# Side-chain choices for a minibinder against ATP synthase subunit delta

The target is the delta subunit of mitochondrial ATP synthase from Neurospora crassa. Its binding site spans strands bearing Gln49, Phe73 and Asn85, a loop around Phe95, and helices bearing Gln103 and Glu126 in the sequence below.

Target sequence: AEAVADKIKLSLSLPHQAIYKSQDVVQVNIPAVSGEMGVLANHVPSIEQLKPGLVEVIEESGSNKQYFLSGGFAVVQPGSKLSINAVEGYALEDFSAEAVRAQIAEAQKIVSGGGSQQDIAEAQVELEVLESLQAVLK

Starting binder, 78 residues: GLSPEEVAEAKKKIDKLEEKIVAKLTKKGASAELLRVAFKEMWDFMVANGINPKEILDDIGDMFERDWKLRQAKKNPQ

Backbone model:
């Protein structure tokens, strides 16, 4: 029987650790700035900037692993290779809905005039990310 | 492909960005080697595909310099 390369070799890294190291997976869904993207074997080469959002990894076992990333970039190379380099990110189950709500409340106070213009701008970015996270935790 | 000038310009920009990010993030416990691999992957992609992602490089740099504070939303923040 002829082998079929229907898998992607996934490398998923944070600045502090590698989560996947060239591991065969079935599909990876990424939150590209250009739009949500499903990456399967034989995807065309591309480089994508990632917006805050969910990366879903569908493993050979059928398990679906979910990671929320604040941003990063993804490189799809010939040979069904996918590299994702995130700025910050954690498994979705690592987040607390209560902590997210508390952090949203803090950011909202700053946006409502609780700081300098720079503080407000930073809080607005933080709020957008946290609201994205809250939406996927439900 | 990219002209020799475009390759040289892109390499300078990637190298400068990498140096800045590595310096900033290793102070916070990041692995210099993982960061270097990340930027090498970007460079290797550009060379292999004749693509100059000038605009994406600026945005990537901005993202890596920002503290997104996701750790604070964890069940066990560290």

All structures here are modelled, and their effects on binding are predicted rather than measured. Each mutant carries substitutions in the binder and is compared with the parent sequence, the best design up to that point.

## The strand face

Binder Ile60, in helix 3, rests against target Phe73. Should Ile60Tyr go into an affinity-maturation round?

Result: No; it is predicted to undermine binding severely. The mutant cannot be placed reliably on the target, so its contacts are unknown. A bulky, hydroxyl-bearing ring may not fit the space that isoleucine fills.

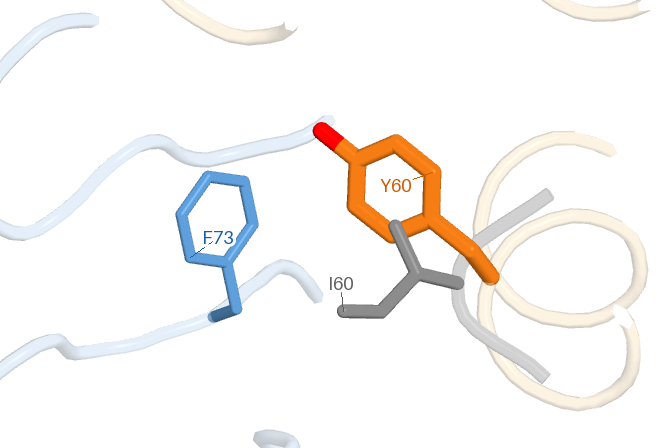
Ile60Tyr beside target Phe73, with the old side chain gray, the new one orange and the target blue. Here and below, any dashes link polar atoms that lie close in one sampled model; some don't hold up in repeat predictions, and the text doesn't count them.

Binder Glu41, in helix 2, hydrogen-bonds to target Ser83 and Asn85, while binder Arg66, in helix 3, touches target Val125. Is Glu41Phe/Arg66Phe an upgrade or a downgrade?

Result: A predicted downgrade. Phe41 meets target Ser11 and Ser83 and forms a backbone hydrogen bond with Gln77, while Phe66 lies against target Glu122 and Val125. Helix 3 loses contacts with target Gln49, Ala86 and Glu88, suggesting poorer seating, but neither substitution can be blamed alone.

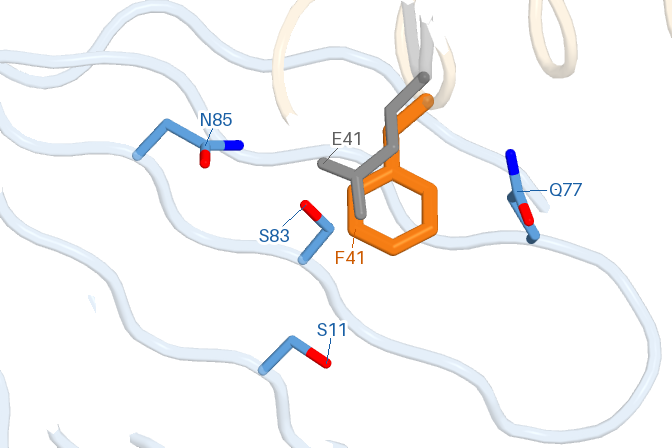
Glu41Phe with target Ser11, Gln77, Ser83 and Asn85.

Glu41Phe/Asp67Gly replaces the same hydrogen-bonding glutamate along with binder Asp67, a helix 3 residue that grazes target Glu88. Does this mutant bind more poorly than the parent sequence?

Result: No, it is predicted to bind far more strongly, and it becomes the parent sequence. The binder shifts, setting Phe41 against target Ser13, Leu14, Pro15 and Asn85, while Gly67 skims target Ser70 and Glu88. Binder Lys28 gains a salt bridge to target Glu126, and binder Ser31 loses its backbone bond to target Pro15. Glycine may allow a seating in which the ring buries more surface, though the two contributions cannot be separated.

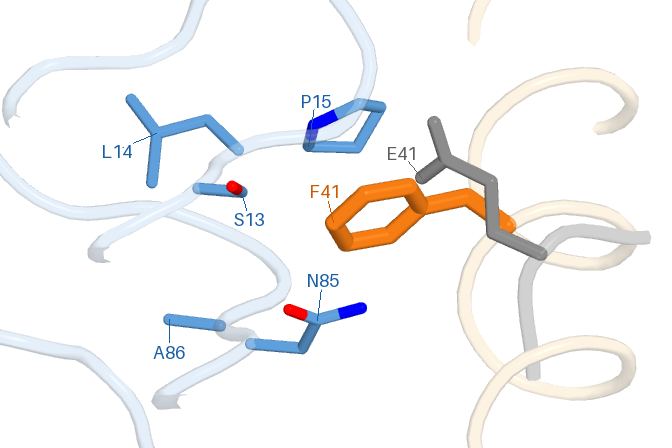
Glu41Phe, with the old binder overlaid on the new pose, near target Ser13, Leu14, Pro15, Asn85 and Ala86.

## Around target Phe95 and His16

Binder Lys74, in the loop after helix 3, lies against target Tyr90 and Phe95. Is binding lost with Lys74Ala?

Result: No, a little is gained in the prediction, and the substitution is kept. Ala74 retains only target Tyr90, which binder Gln78 now also touches, while a few helix 3 contacts disappear. These changes do not clearly explain the gain.

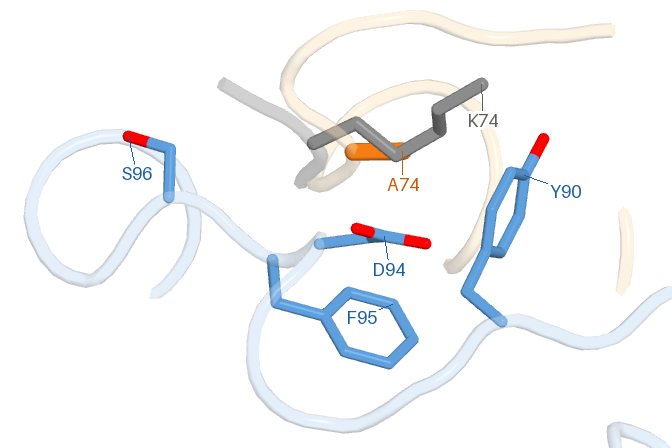
Lys74Ala with target Tyr90, Asp94, Phe95 and Ser96.

Binder Ala73, at the end of helix 3, touches target Phe95 and shares a backbone hydrogen bond with target Ser96. Is Ala73Leu worth synthesizing for tighter binding?

Result: Probably not; predicted binding looks unchanged, so alanine stays. Leucine reaches target Gln103 and Leu130 as well as Phe95, but the backbone bond goes, as do salt bridges from binder Lys24 and Lys28. Added packing may simply offset those losses.

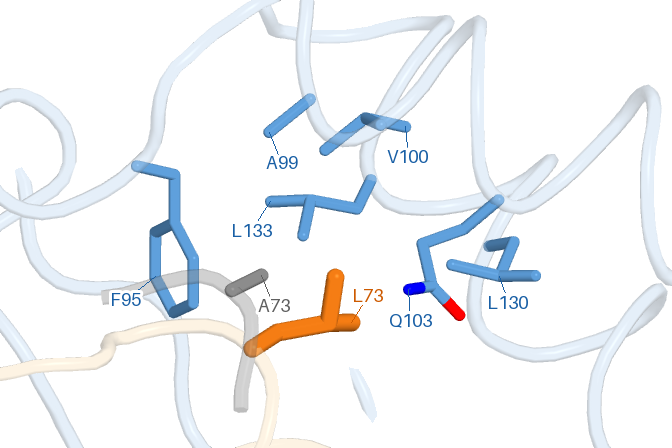
Ala73Leu among target residues including Phe95, Gln103 and Leu130.

Binder Leu34, in helix 2, leans on target His16. With Leu34Lys, does the binder become less sticky?

Result: No, it is computed to be slightly stickier, and the substitution is carried forward. Lys34 only brushes target His16, and binder Lys69 loses a backbone bond to target Gln103. The contacts offer no explanation, although lysine may suit a solvent-facing edge.

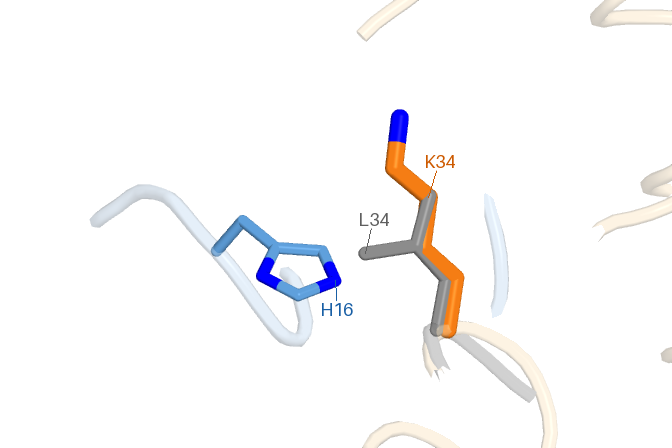
Leu34Lys beside target His16.

## Facing the target's helices

Binder Gln72, in helix 3, makes a backbone hydrogen bond with target Gln103. Does Gln72Leu belong in an affinity-maturation round?

Result: It is optional; modelled binding seems unaffected, and the parent sequence stands. Leu72 grazes target Ala99 and Gln103, while binder Lys69 regains its backbone bond to the latter, perhaps compensating.

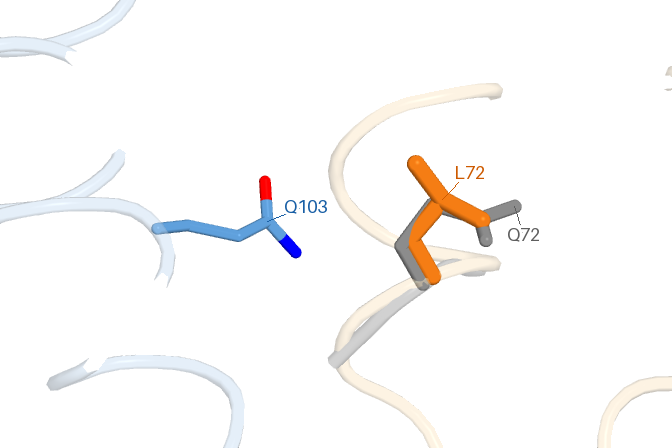
Gln72Leu beside target Gln103.

Binder Lys69, in helix 3, hydrogen-bonds to target Gln103, forms a salt bridge with Glu126 and touches Leu130. Binder Ala73 holds target Phe95 and Ser96. Is Lys69His/Ala73Ile a step up or down?

Result: Neither; it is a predicted sideways move and is not kept. His69 contacts target Val125, Glu126 and Val129, and Ile73 contacts target Phe95, Ala99, Val100 and Gln103. The extra nonpolar contact plausibly balances the lost salt bridge and hydrogen bonds.

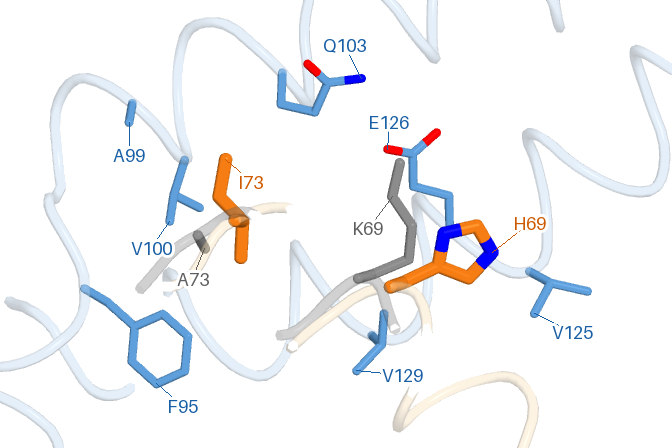
Lys69His/Ala73Ile with target Phe95, Ala99, Val100, Gln103, Val125, Glu126 and Val129.

Lys69Ile/Ala73Leu again replaces the lysine paired with target Glu126 and the alanine against target Phe95. Would it be worth making in pursuit of tighter binding?

Result: Probably not; computed binding is about the same, and the parent sequence remains. Ile69 meets target Glu126 and Val129, while Leu73 meets target Phe95, Gln103 and Leu130. Trading polar bonds for packing again appears to break even.

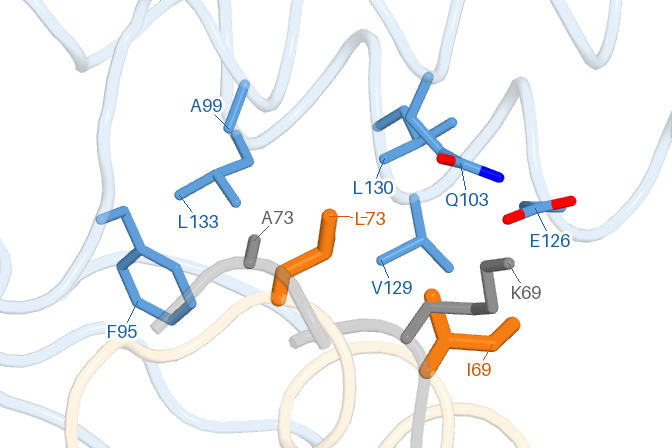
Lys69Ile/Ala73Leu with target residues including Phe95, Gln103, Glu126, Val129 and Leu130.

## Along binder helix 3 and its tail

In the current parent sequence, binder Ile60 has only glancing contact with target Phe73. Is Ile60Met less sticky toward the target?

Result: Yes, it is predicted to be less sticky, so isoleucine stays. Met60 finds no consistent partner, and binder Met63 loses target Val87. Since tyrosine also fares poorly, isoleucine's compact, branched shape may help position its neighbors.

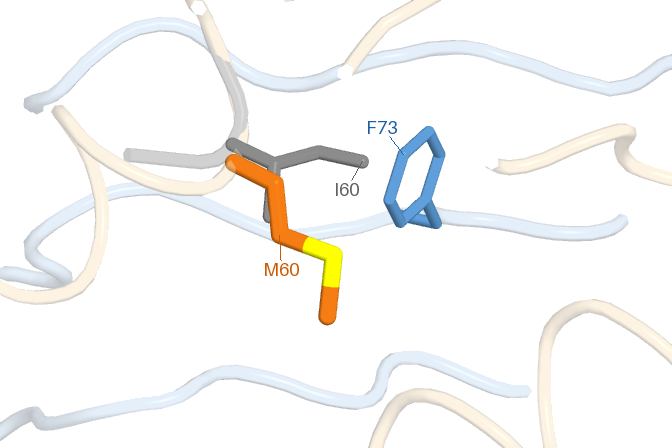
Ile60Met near target Phe73.

Binder Asn76, in the tail loop, just reaches target Tyr90. Should Asn76Ile be included in affinity maturation?

Result: It is optional; predicted binding hardly moves, and asparagine is retained. Ile76 makes no lasting target contact, which suggests a peripheral position.

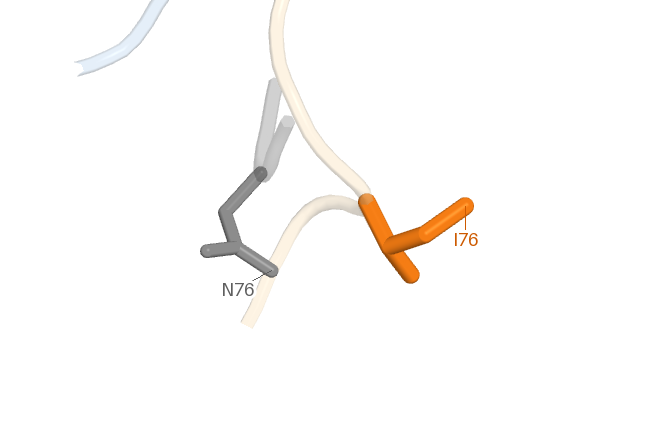
Asn76Ile, with no target residue close enough to be drawn.

Binder Lys69 still engages target Gln103, Glu126 and Leu130. Is Lys69Thr an upgrade or a downgrade?

Result: A slight predicted upgrade, which joins the parent sequence. Thr69 gives up the salt bridge and the bond to target Gln103, but hydrogen-bonds to target Glu126 and still touches Leu130. A short polar side chain may hold this spot with less loss of flexibility than lysine.

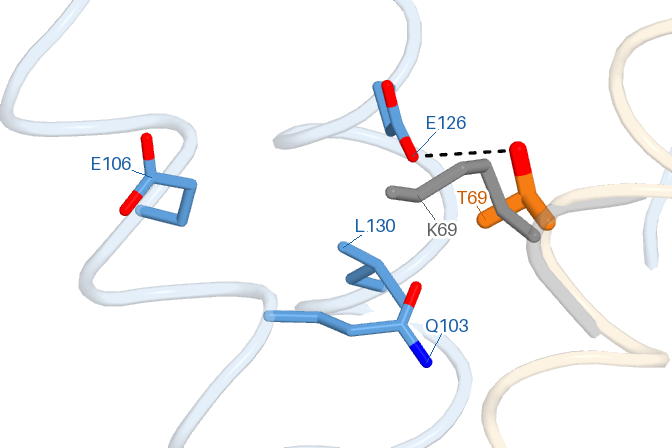
Lys69Thr with target Gln103, Glu106, Glu126 and Leu130.

## Around target Phe73

Binder Phe45, in helix 2, covers target Phe73, Val75, Ser83 and Asn85. Is it true that Phe45Tyr binds more poorly?

Result: Yes, slightly, according to the prediction, so phenylalanine stays. Tyr45 keeps those partners and adds hydrogen bonds to target Ser83, while binder Arg66 loses target Val125 and Val129. The new bonds may not repay the cost of stripping water from the hydroxyl.

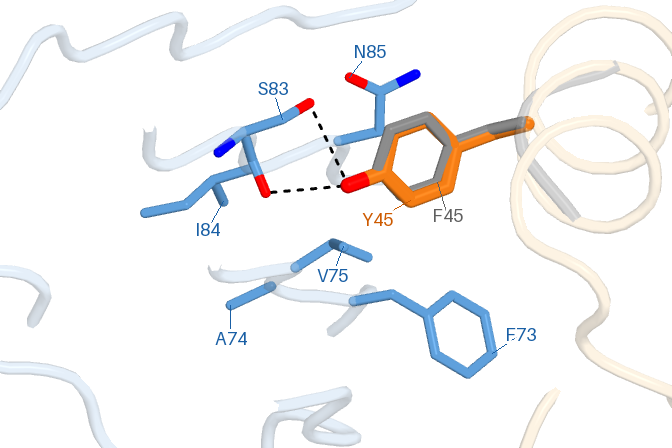
Phe45Tyr with target residues including Phe73, Val75, Ser83 and Asn85.

Binder Ile56, in the loop before helix 3, touches target Phe73, and binder Asp59, within that helix, hydrogen-bonds to target Gln49. Is binding lost with Ile56Asn/Asp59Gln?

Result: Yes, modelled binding declines slightly, and the pair is dropped. Asn56 stays against target Phe73 and takes over the hydrogen bond to target Gln49, which Gln59 merely touches. Losing either a nonpolar contact or the aspartate could be responsible.

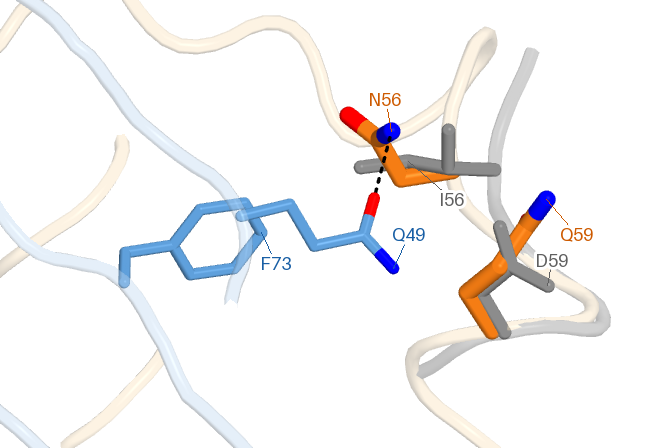
Ile56Asn/Asp59Gln with target Gln49 and Phe73.

## Polar contacts at target Asp94 and Gln49

Binder Lys75, in the tail, hydrogen-bonds to the backbone of target Glu93, pairs backbones with Asp94 and lies along Asp94, Phe95 and Ser96. Is Lys75His worth synthesizing for tighter binding?

Result: No, it is expected to bind worse and is set aside. His75 keeps only a faint contact with target Asp94. The shorter, stiffer side chain probably cannot reproduce lysine's reach.

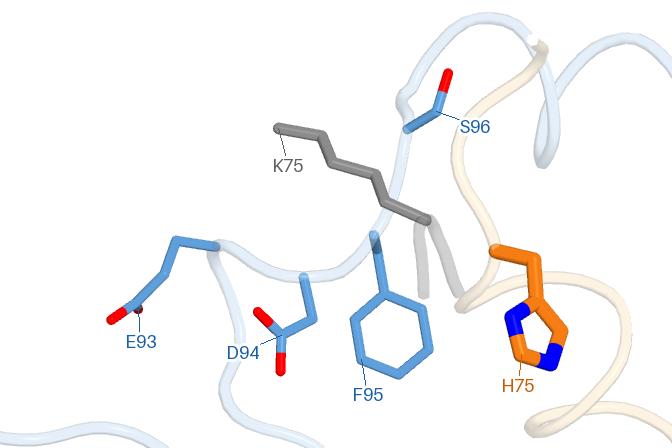
Lys75His with target Glu93, Asp94, Phe95 and Ser96.

Binder Lys75 therefore still runs along target Glu93 through Ser96. Does Lys75Tyr make the binder less sticky?

Result: Yes, slightly less in the prediction, so lysine remains. Tyr75 preserves the packing and backbone pairing but lacks the bond to target Glu93. Both replacements lose that bond, suggesting that it matters, and tyrosine's retained contacts may soften the loss.

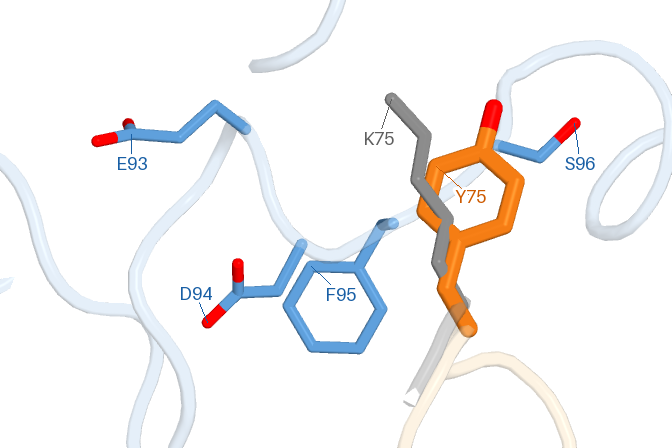
Lys75Tyr with target Glu93, Asp94, Phe95 and Ser96.

Binder Asp59 both touches and hydrogen-bonds to target Gln49. Should Asp59Thr go into an affinity-maturation round?

Result: No; it is predicted to undermine binding. Thr59 touches target Gln49 without the hydrogen bond, and binder Met63 loses target Gln49 and Val87. New salt bridges from binder Arg66 to target Glu122 and Glu126 apparently fail to compensate. The milder decline of Ile56Asn/Asp59Gln, which supplies a replacement bond, fits a role for hydrogen bonding here.

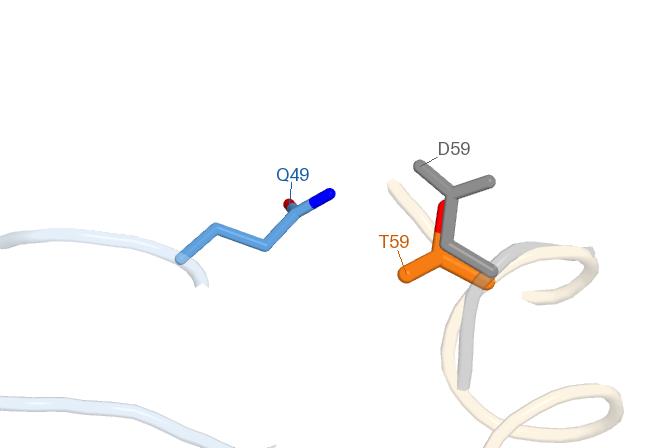
Asp59Thr beside target Gln49.

## The whole interface

The best design is Leu34Lys/Glu41Phe/Asp67Gly/Lys69Thr/Lys74Ala, predicted to bind far better than the start.

Final sequence: GLSPEEVAEAKKKIDKLEEKIVAKLTKKGASAEKLRVAFKFMWDFMVANGINPKEILDDIGDMFERGWTLRQAAKNPQ

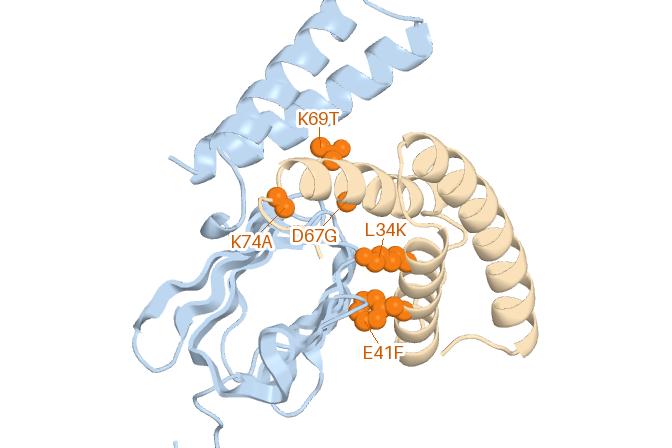
The final complex, with the target pale blue, the binder pale orange and side chains that differ from the start as orange spheres.

The predictions favor a nonpolar surface over the target's strands. Binder Phe41 sits by target Pro15, while binder Met42, Phe45, Ile56 and Met63 surround target Phe73. The largest gain comes from Phe41 and Gly67 together, so they are best kept as a pair. Binder position 60 favors isoleucine despite its slight direct contact.

Around this core, the predictions favor well-placed polar groups: binder Asp59 for target Gln49, a short hydroxyl-bearing Thr69 for target Glu126, and a long Lys75 for the backbone of target Glu93. Binder Lys34 and Ala74 add small benefits of uncertain origin.

In the binder, the predictions argue against tyrosine or methionine at 60, tyrosine at 45, threonine at 59, histidine or tyrosine at 75, and the pairs Glu41Phe/Arg66Phe and Ile56Asn/Asp59Gln. Bulky nonpolar side chains at 72, 73 or 76 bring no computed advantage, even where they touch more of the target.